Client: My target is the molybdopterin synthase sulfur carrier subunit from Chloroflexota: MLVKVKLFATLRKYLPGATLGTAVDFEVQEGSSLLDLFALLNIPAEEVKLTYVNGIYCDPETILNNADEVGIFPPVGGG

My starting design is a 74-residue minibinder: GEGEEESEEERRRRLKREARRRLERMIARIKRRGLRRRLRRLLGLGEEDDDDEEDKITEEEAEEMDRLAILILQ

In silico complex, binder last:
Amino acid sequence: MLVKVKLFATLRKYLPGATLGTAVDFEVQEGSSLLDLFALLNIPAEEVKLTYVNGIYCDPETILNNADEVGIFPPVGGG
Amino acid sequence: GEGEEESEEERRRRLKREARRRLERMIARIKRRGLRRRLRRLLGLGEEDDDDEEDKITEEEAEEMDRLAILILQ
Repeated sequence: MLVKVKLFATLRKYLPGATLGTAVDFEVQEGSSLLDLFALLNIPAEEVKLTYVNGIYCDPETILNNADEVGIFPPVGGG
Repeated sequence: GEGEEESEEERRRRLKREARRRLERMIARIKRRGLRRRLRRLLGLGEEDDDDEEDKITEEEAEEMDRLAILILQ
């Protein structure tokens, strides 16, 4: 199945060619979670602070569906 | 002394603190919207609020979060 990925800020370094306005397609196995997607992209889970699927905030255990749009946002420090 | 070097560094740190506070408020609001949506679905309340569009992160919000994060992390 295919998912569309948008990377924010410094996370774009993990996907050359990614821009905020452009989602990049990735093929994943059916039943994949957000955590599985991070591993596929070589993004350490500790570098992910907030994710959303189709515009809705989700936790990393969320199971993805075909054609889902995923946004991945890094930590910016908690003070 | 001169103070200009320290003044610029202080201004930069202040702007980053303000950007971080704004970003944290945006993130907290987004998380509250997601949690509210989740509770509504679990309780079967259907359409108590507006439609799903109000719960979604807008492109303007995403662009602002991106800009703030870049400022903070640079």

How does it sit?

Consultant: Every structure and outcome here is computed, not measured. The binder's first helix lays Leu23 against target Phe73 and Val76, and Ile27 against target Leu50. In its loop, Ile57 forms a backbone hydrogen bond with target Gly55. Its second helix covers target Phe8, Ala9, Phe73 and Val76, with binder Asp66 beside target Arg12.

Client: Call the best design so far the parent. Does the first trial, E24R with D66N, retain, exceed or fall short of its binding?

Consultant: It is predicted to fall short. Binder Asn66 keeps the hydrogen bond to target Ala9's backbone but loses contact with target Leu20 and the salt bridge to Arg12. The missing charge may matter, though neither mutation is isolated. Binder position 24 makes no lasting contact either way.

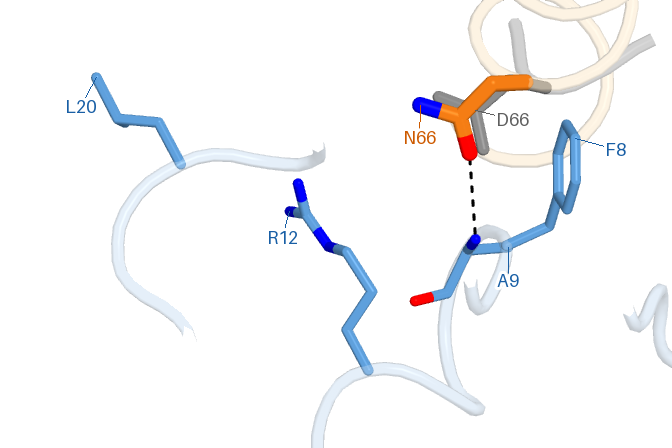
D66N, with the old side chain gray, the new one orange, and target Phe8, Ala9, Arg12 and Leu20 blue. Throughout, dashed lines are the polar contacts of just the one model drawn; the description keeps to bonds found in a majority of the models.

Client: Do D55V and D66E push affinity up or down?

Consultant: Down, in the prediction. Binder Glu66 keeps aspartate's interactions, while binder Val55 and Ile30 settle against target Ile56 and Leu50, respectively. These contacts don't explain the decline.

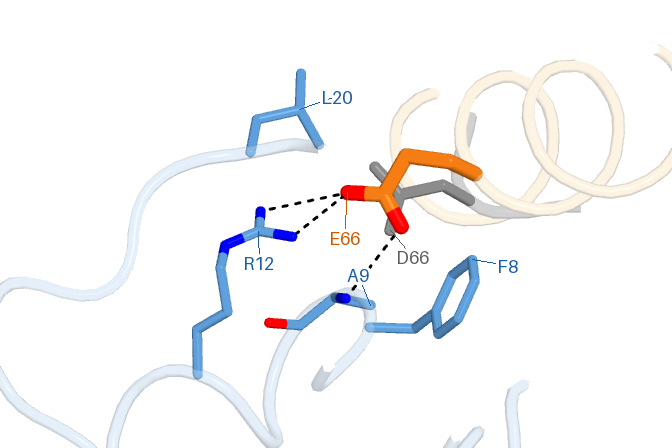
D66E with target Phe8, Ala9, Arg12 and Leu20.

Client: With R20L and I72E, is binding tighter or looser than the parent's?

Consultant: Looser, as modelled. Binder position 20 trades its hydrogen bond to target Val76's backbone for packing, and binder Glu72 only grazes the valine that isoleucine covered. A carboxylate probably suits that nonpolar spot poorly.

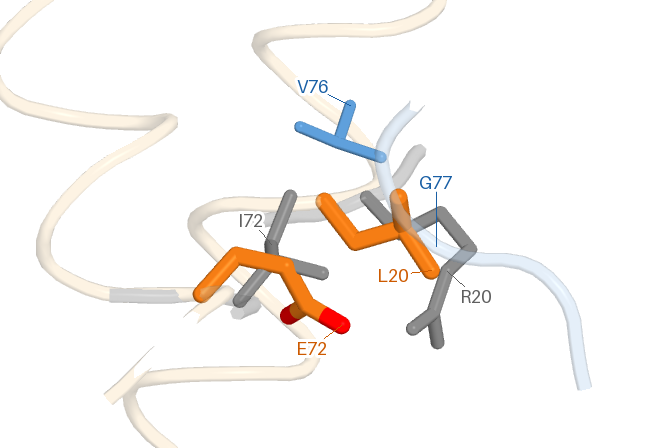
R20L and I72E with target Val76 and Gly77.

Client: How does E24F with A69R compare with the parent?

Consultant: Predicted binding falls far short. Binder Ala69 rests on target Phe73 in the parent, where arginine may be too bulky, but the variant has no reliable placement to inspect.

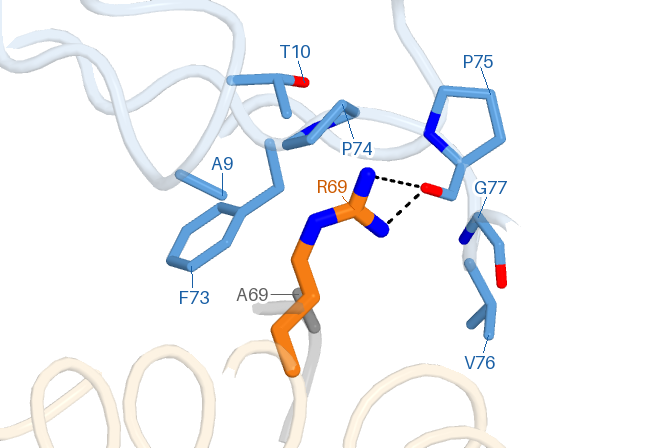
A69R with target Ala9, Phe73 and Val76.

Client: Which way do D55E and A69G move affinity?

Consultant: Sharply down, by prediction, leaving the binding arrangement uncertain. Glycine removes the methyl group touching target Phe73 and may loosen the helix. Binder Asp55 only skims the target, but its replacement could contribute.

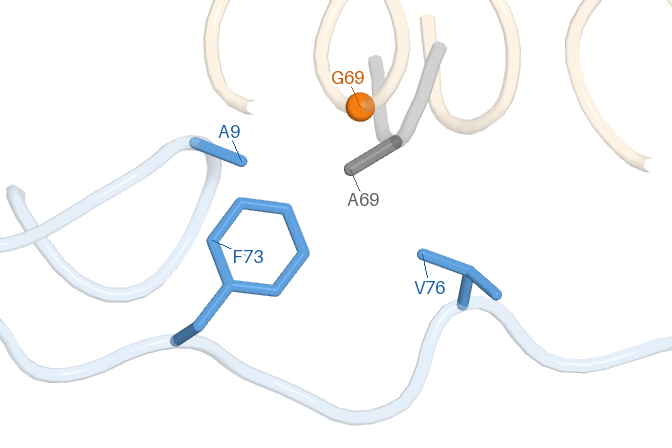
A69G with target Ala9, Phe73 and Val76.

Client: Would L35R with D50A bind more tightly or more loosely?

Consultant: More tightly, the prediction says, so both mutations enter the parent. Neither position touches the target steadily before or after, so direct contacts don't account for the gain.

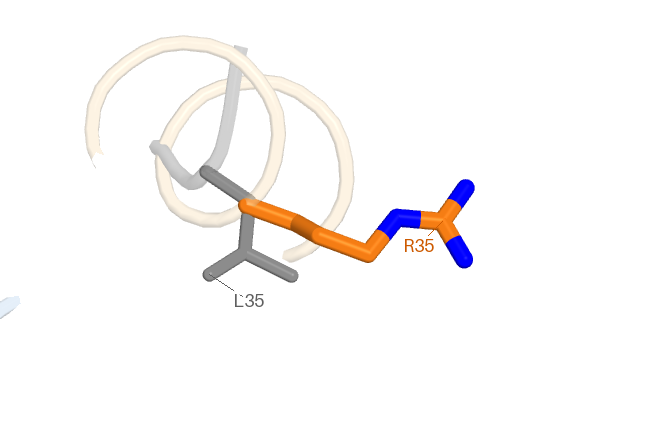
L35R, with no target residue near enough to draw.

Client: Does K31E with I72M match, exceed or trail this new parent?

Consultant: It trails in predicted binding. Binder Glu31 removes a positive charge near target Lys49 and leans on target Tyr57, while binder Met72 still meets target Val76. However, binder Arg20 loses its hydrogen bond and binder Lys56 leaves target Gly55, perhaps outweighing any relief from repulsion.

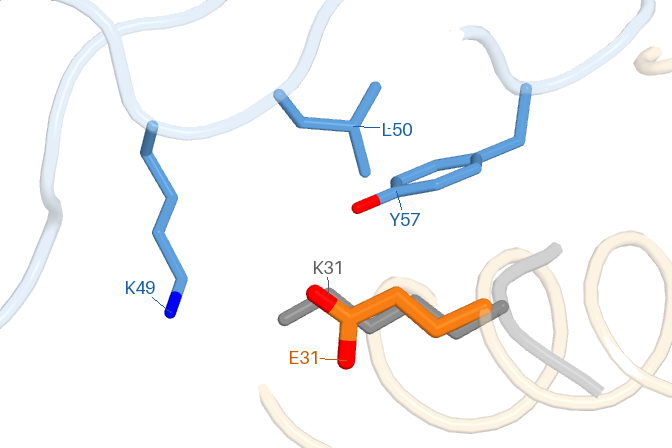
K31E with target Lys49, Leu50 and Tyr57.

Client: Do A69G and L73Y raise or lower affinity?

Consultant: They lower computed affinity. Binder Tyr73 gains hydrogen bonds to the backbone of target Pro75 and Gly77 but gives up leucine's packing against target Val76. Binder positions 23 and 69 both lose target Phe73. The polar gains apparently don't repay the lost nonpolar contact.

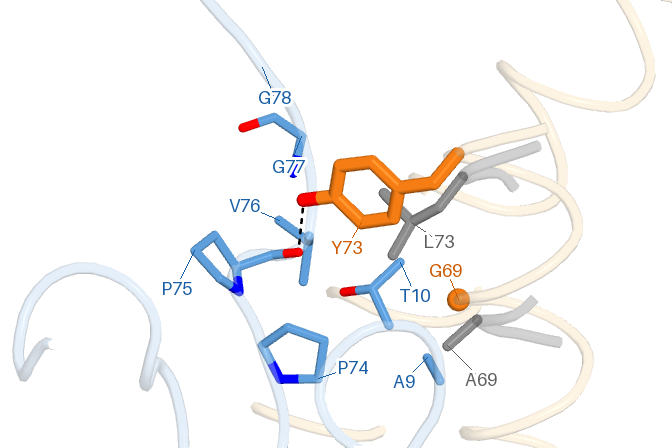
L73Y and A69G with target Ala9, Thr10, Pro75, Val76 and Gly77.

Client: Is the hold tighter or looser with D66M and I70L?

Consultant: Much looser, as predicted. Binder Met66 lies against target Phe8, Ala9 and Leu20, but forms neither the salt bridge nor the hydrogen bond. Binder position 70 also loses target Ala9, so either mutation could be responsible.

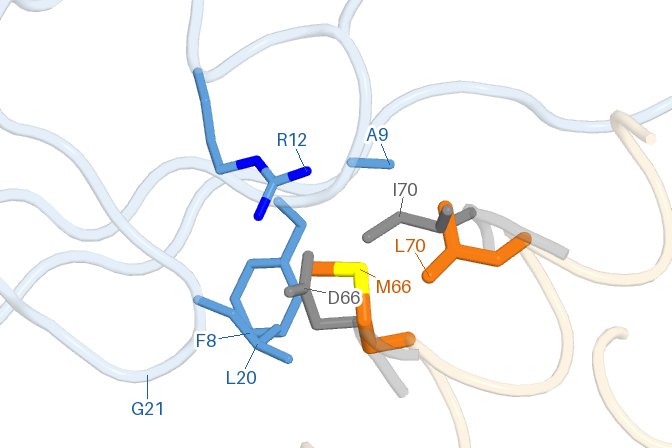
D66M and I70L with target Phe8, Ala9, Arg12 and Leu20.

Client: Where does A62P with I70T stand against the parent?

Consultant: Its expected binding falls short. Binder Pro62 adds contact with target Tyr52, but proline may strain the helix. Binder Thr70 gives up target Ala9, and binder Lys56 slips off target Gly55.

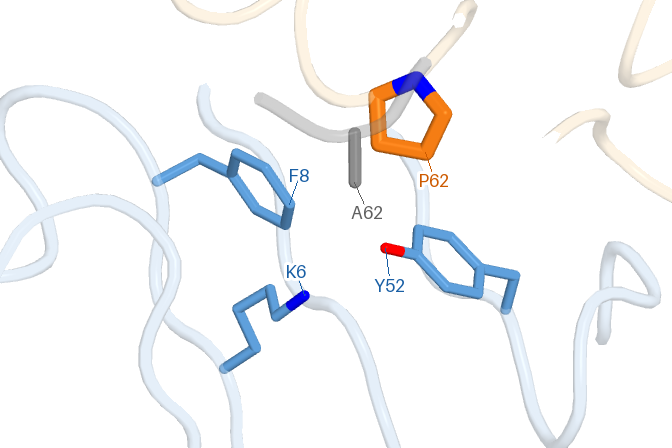
A62P with target Lys6, Phe8 and Tyr52.

Client: Up or down for I30Y with I57Q?

Consultant: Far down in predicted affinity, with no dependable bound structure. The parent's Ile57 nestles against target Tyr52 and Gly55, which polar glutamine may do poorly. Binder Ile30 just brushes target Leu50 and Tyr57, where tyrosine might crowd.

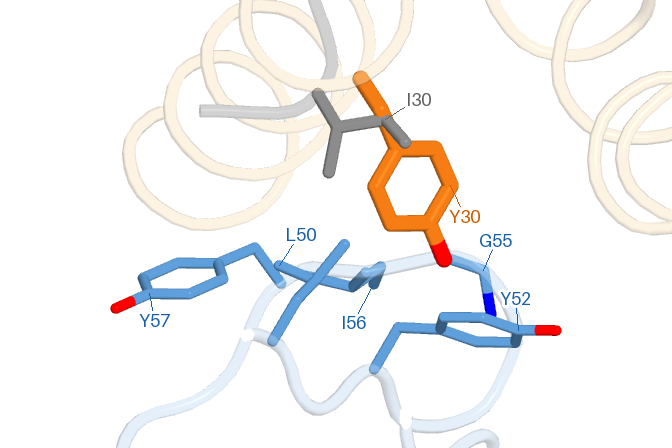
I30Y with target Leu50, Tyr52 and Tyr57.

Client: Do K56E and L73F tighten or loosen binding?

Consultant: They are predicted to loosen it greatly. In the parent, Lys56 lies along target Gly55 and Ile56, and binder Leu73 against target Thr10 and Val76. Charge reversal or a bulky ring could disturb those fits, but the new contacts are uncertain.

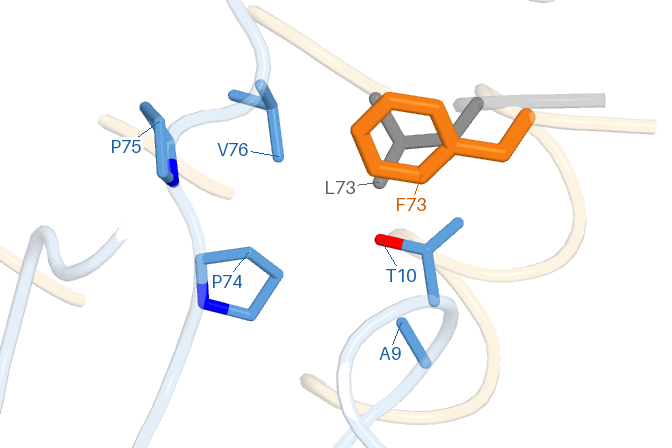
L73F with target Thr10, Pro75 and Val76.

Client: Does R20L with D66L keep, surpass or miss the parent's binding?

Consultant: It misses by a wide predicted margin. No trustworthy arrangement emerges, but leucine side chains cannot supply the parent's hydrogen bonds to target Val76 and Ala9, or its salt bridge to target Arg12.

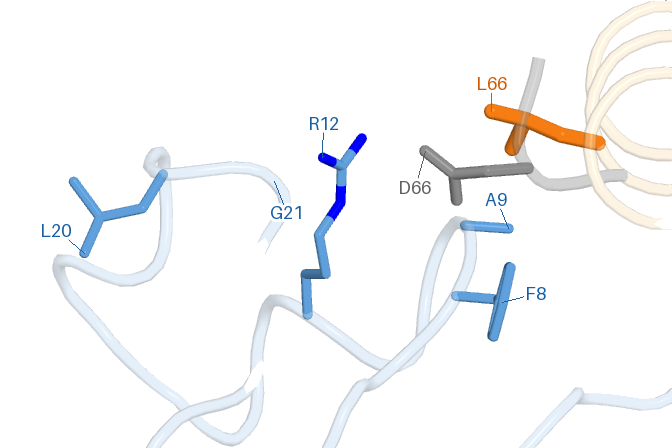
D66L with target Phe8, Ala9, Arg12 and Leu20.

Client: Where do L23I and A69P send affinity?

Consultant: Steeply down, as computed, and the binder's position is unresolved. Both original residues touch target Phe73. Proline within a helix probably disrupts it, and isoleucine's branching near the backbone may alter packing too.

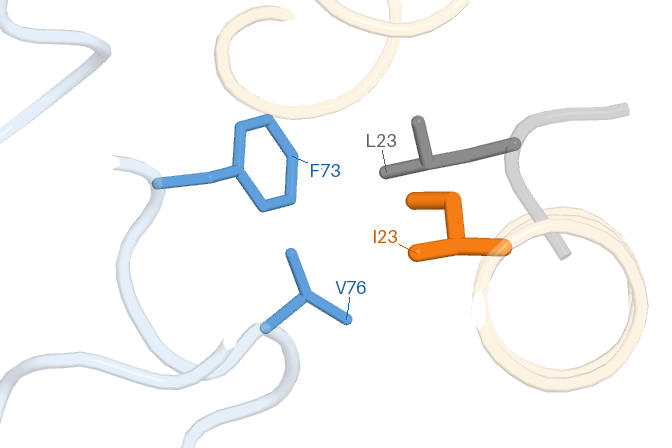
L23I with target Phe73 and Val76.

Client: Does L23Y with A62I bind more tightly or more loosely?

Consultant: Far more tightly, by prediction, and it becomes the parent. Binder Tyr23 keeps target Phe73 and Val76 while adding a hydrogen bond to target Pro74's backbone. Binder Ile62 spans target Phe8 and Tyr52, where alanine reaches only Phe8. Binder Ile27 gains target Lys49, although binder Asp66 loses target Leu20 and binder Ala69 loses target Phe73. Both larger side chains plausibly fill available space, but their contributions can't be separated.

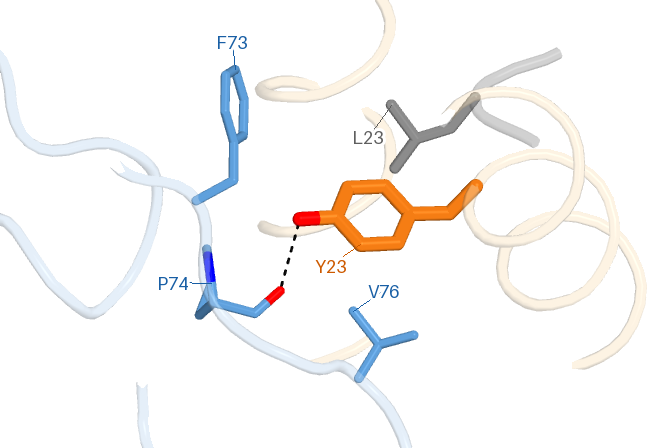
L23Y with target Phe73, Pro74 and Val76.

Client: Does D49E with I72V retain, exceed or fall short of that parent's binding?

Consultant: It roughly retains it in the prediction, so the parent stays. Binder Val72 still covers target Val76, which binder Arg20 now also packs against, and binder position 49 has no lasting contact either way. A smaller nonpolar residue seems tolerable at 72.

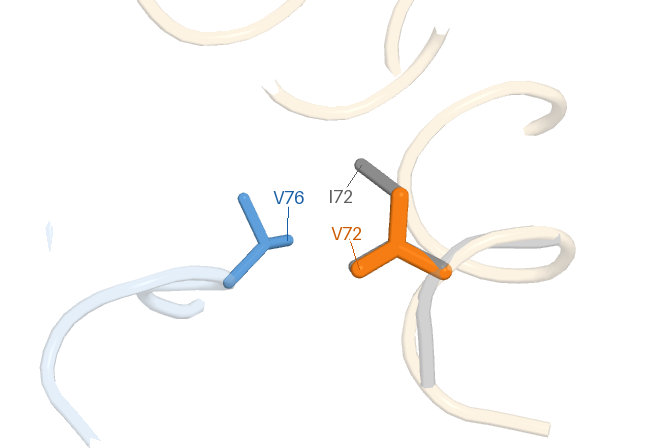
I72V with target Val76.

Client: Which design comes out best overall?

Consultant: The one carrying L23Y, L35R, D50A and A62I, with a confidently modelled interface and far better predicted binding than the start: GEGEEESEEERRRRLKREARRRYERMIARIKRRGRRRRLRRLLGLGEEDADDEEDKITEEEIEEMDRLAILILQ

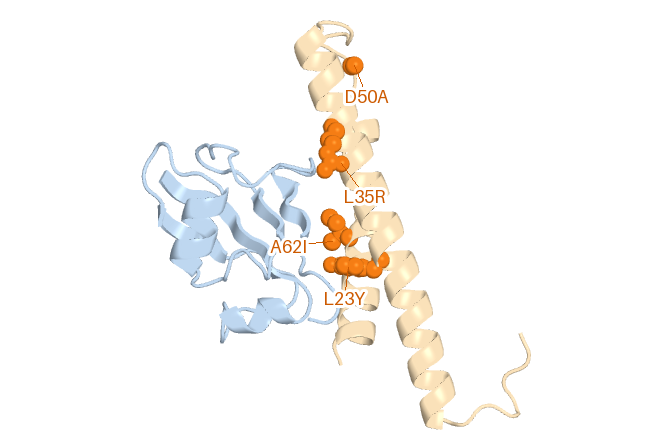
The final complex, with the target pale blue, the binder pale orange and the changed side chains as orange spheres.

Client: What does this target want from a binder?

Consultant: The predictions favor nonpolar cover over target Phe8, Leu50, Tyr52, Phe73 and Val76, secured by a few polar links. On the binder, that means Tyr23 for packing plus a hydrogen bond, aliphatic side chains at 27, 57, 62, 70, 72 and 73, Met65 against target Phe73, and small, helix-friendly Ala69. They also favor keeping binder Arg20 and Asp66 for hydrogen bonds to the target backbone, with Asp66 also pairing with target Arg12.

Because the mutations come in pairs, individual preferences remain inferences. Still, the predictions discourage replacing binder Asp66, even with glutamate, placing glycine, proline or arginine at 69, putting aromatic rings at 73, or making 57, 70 or 72 polar.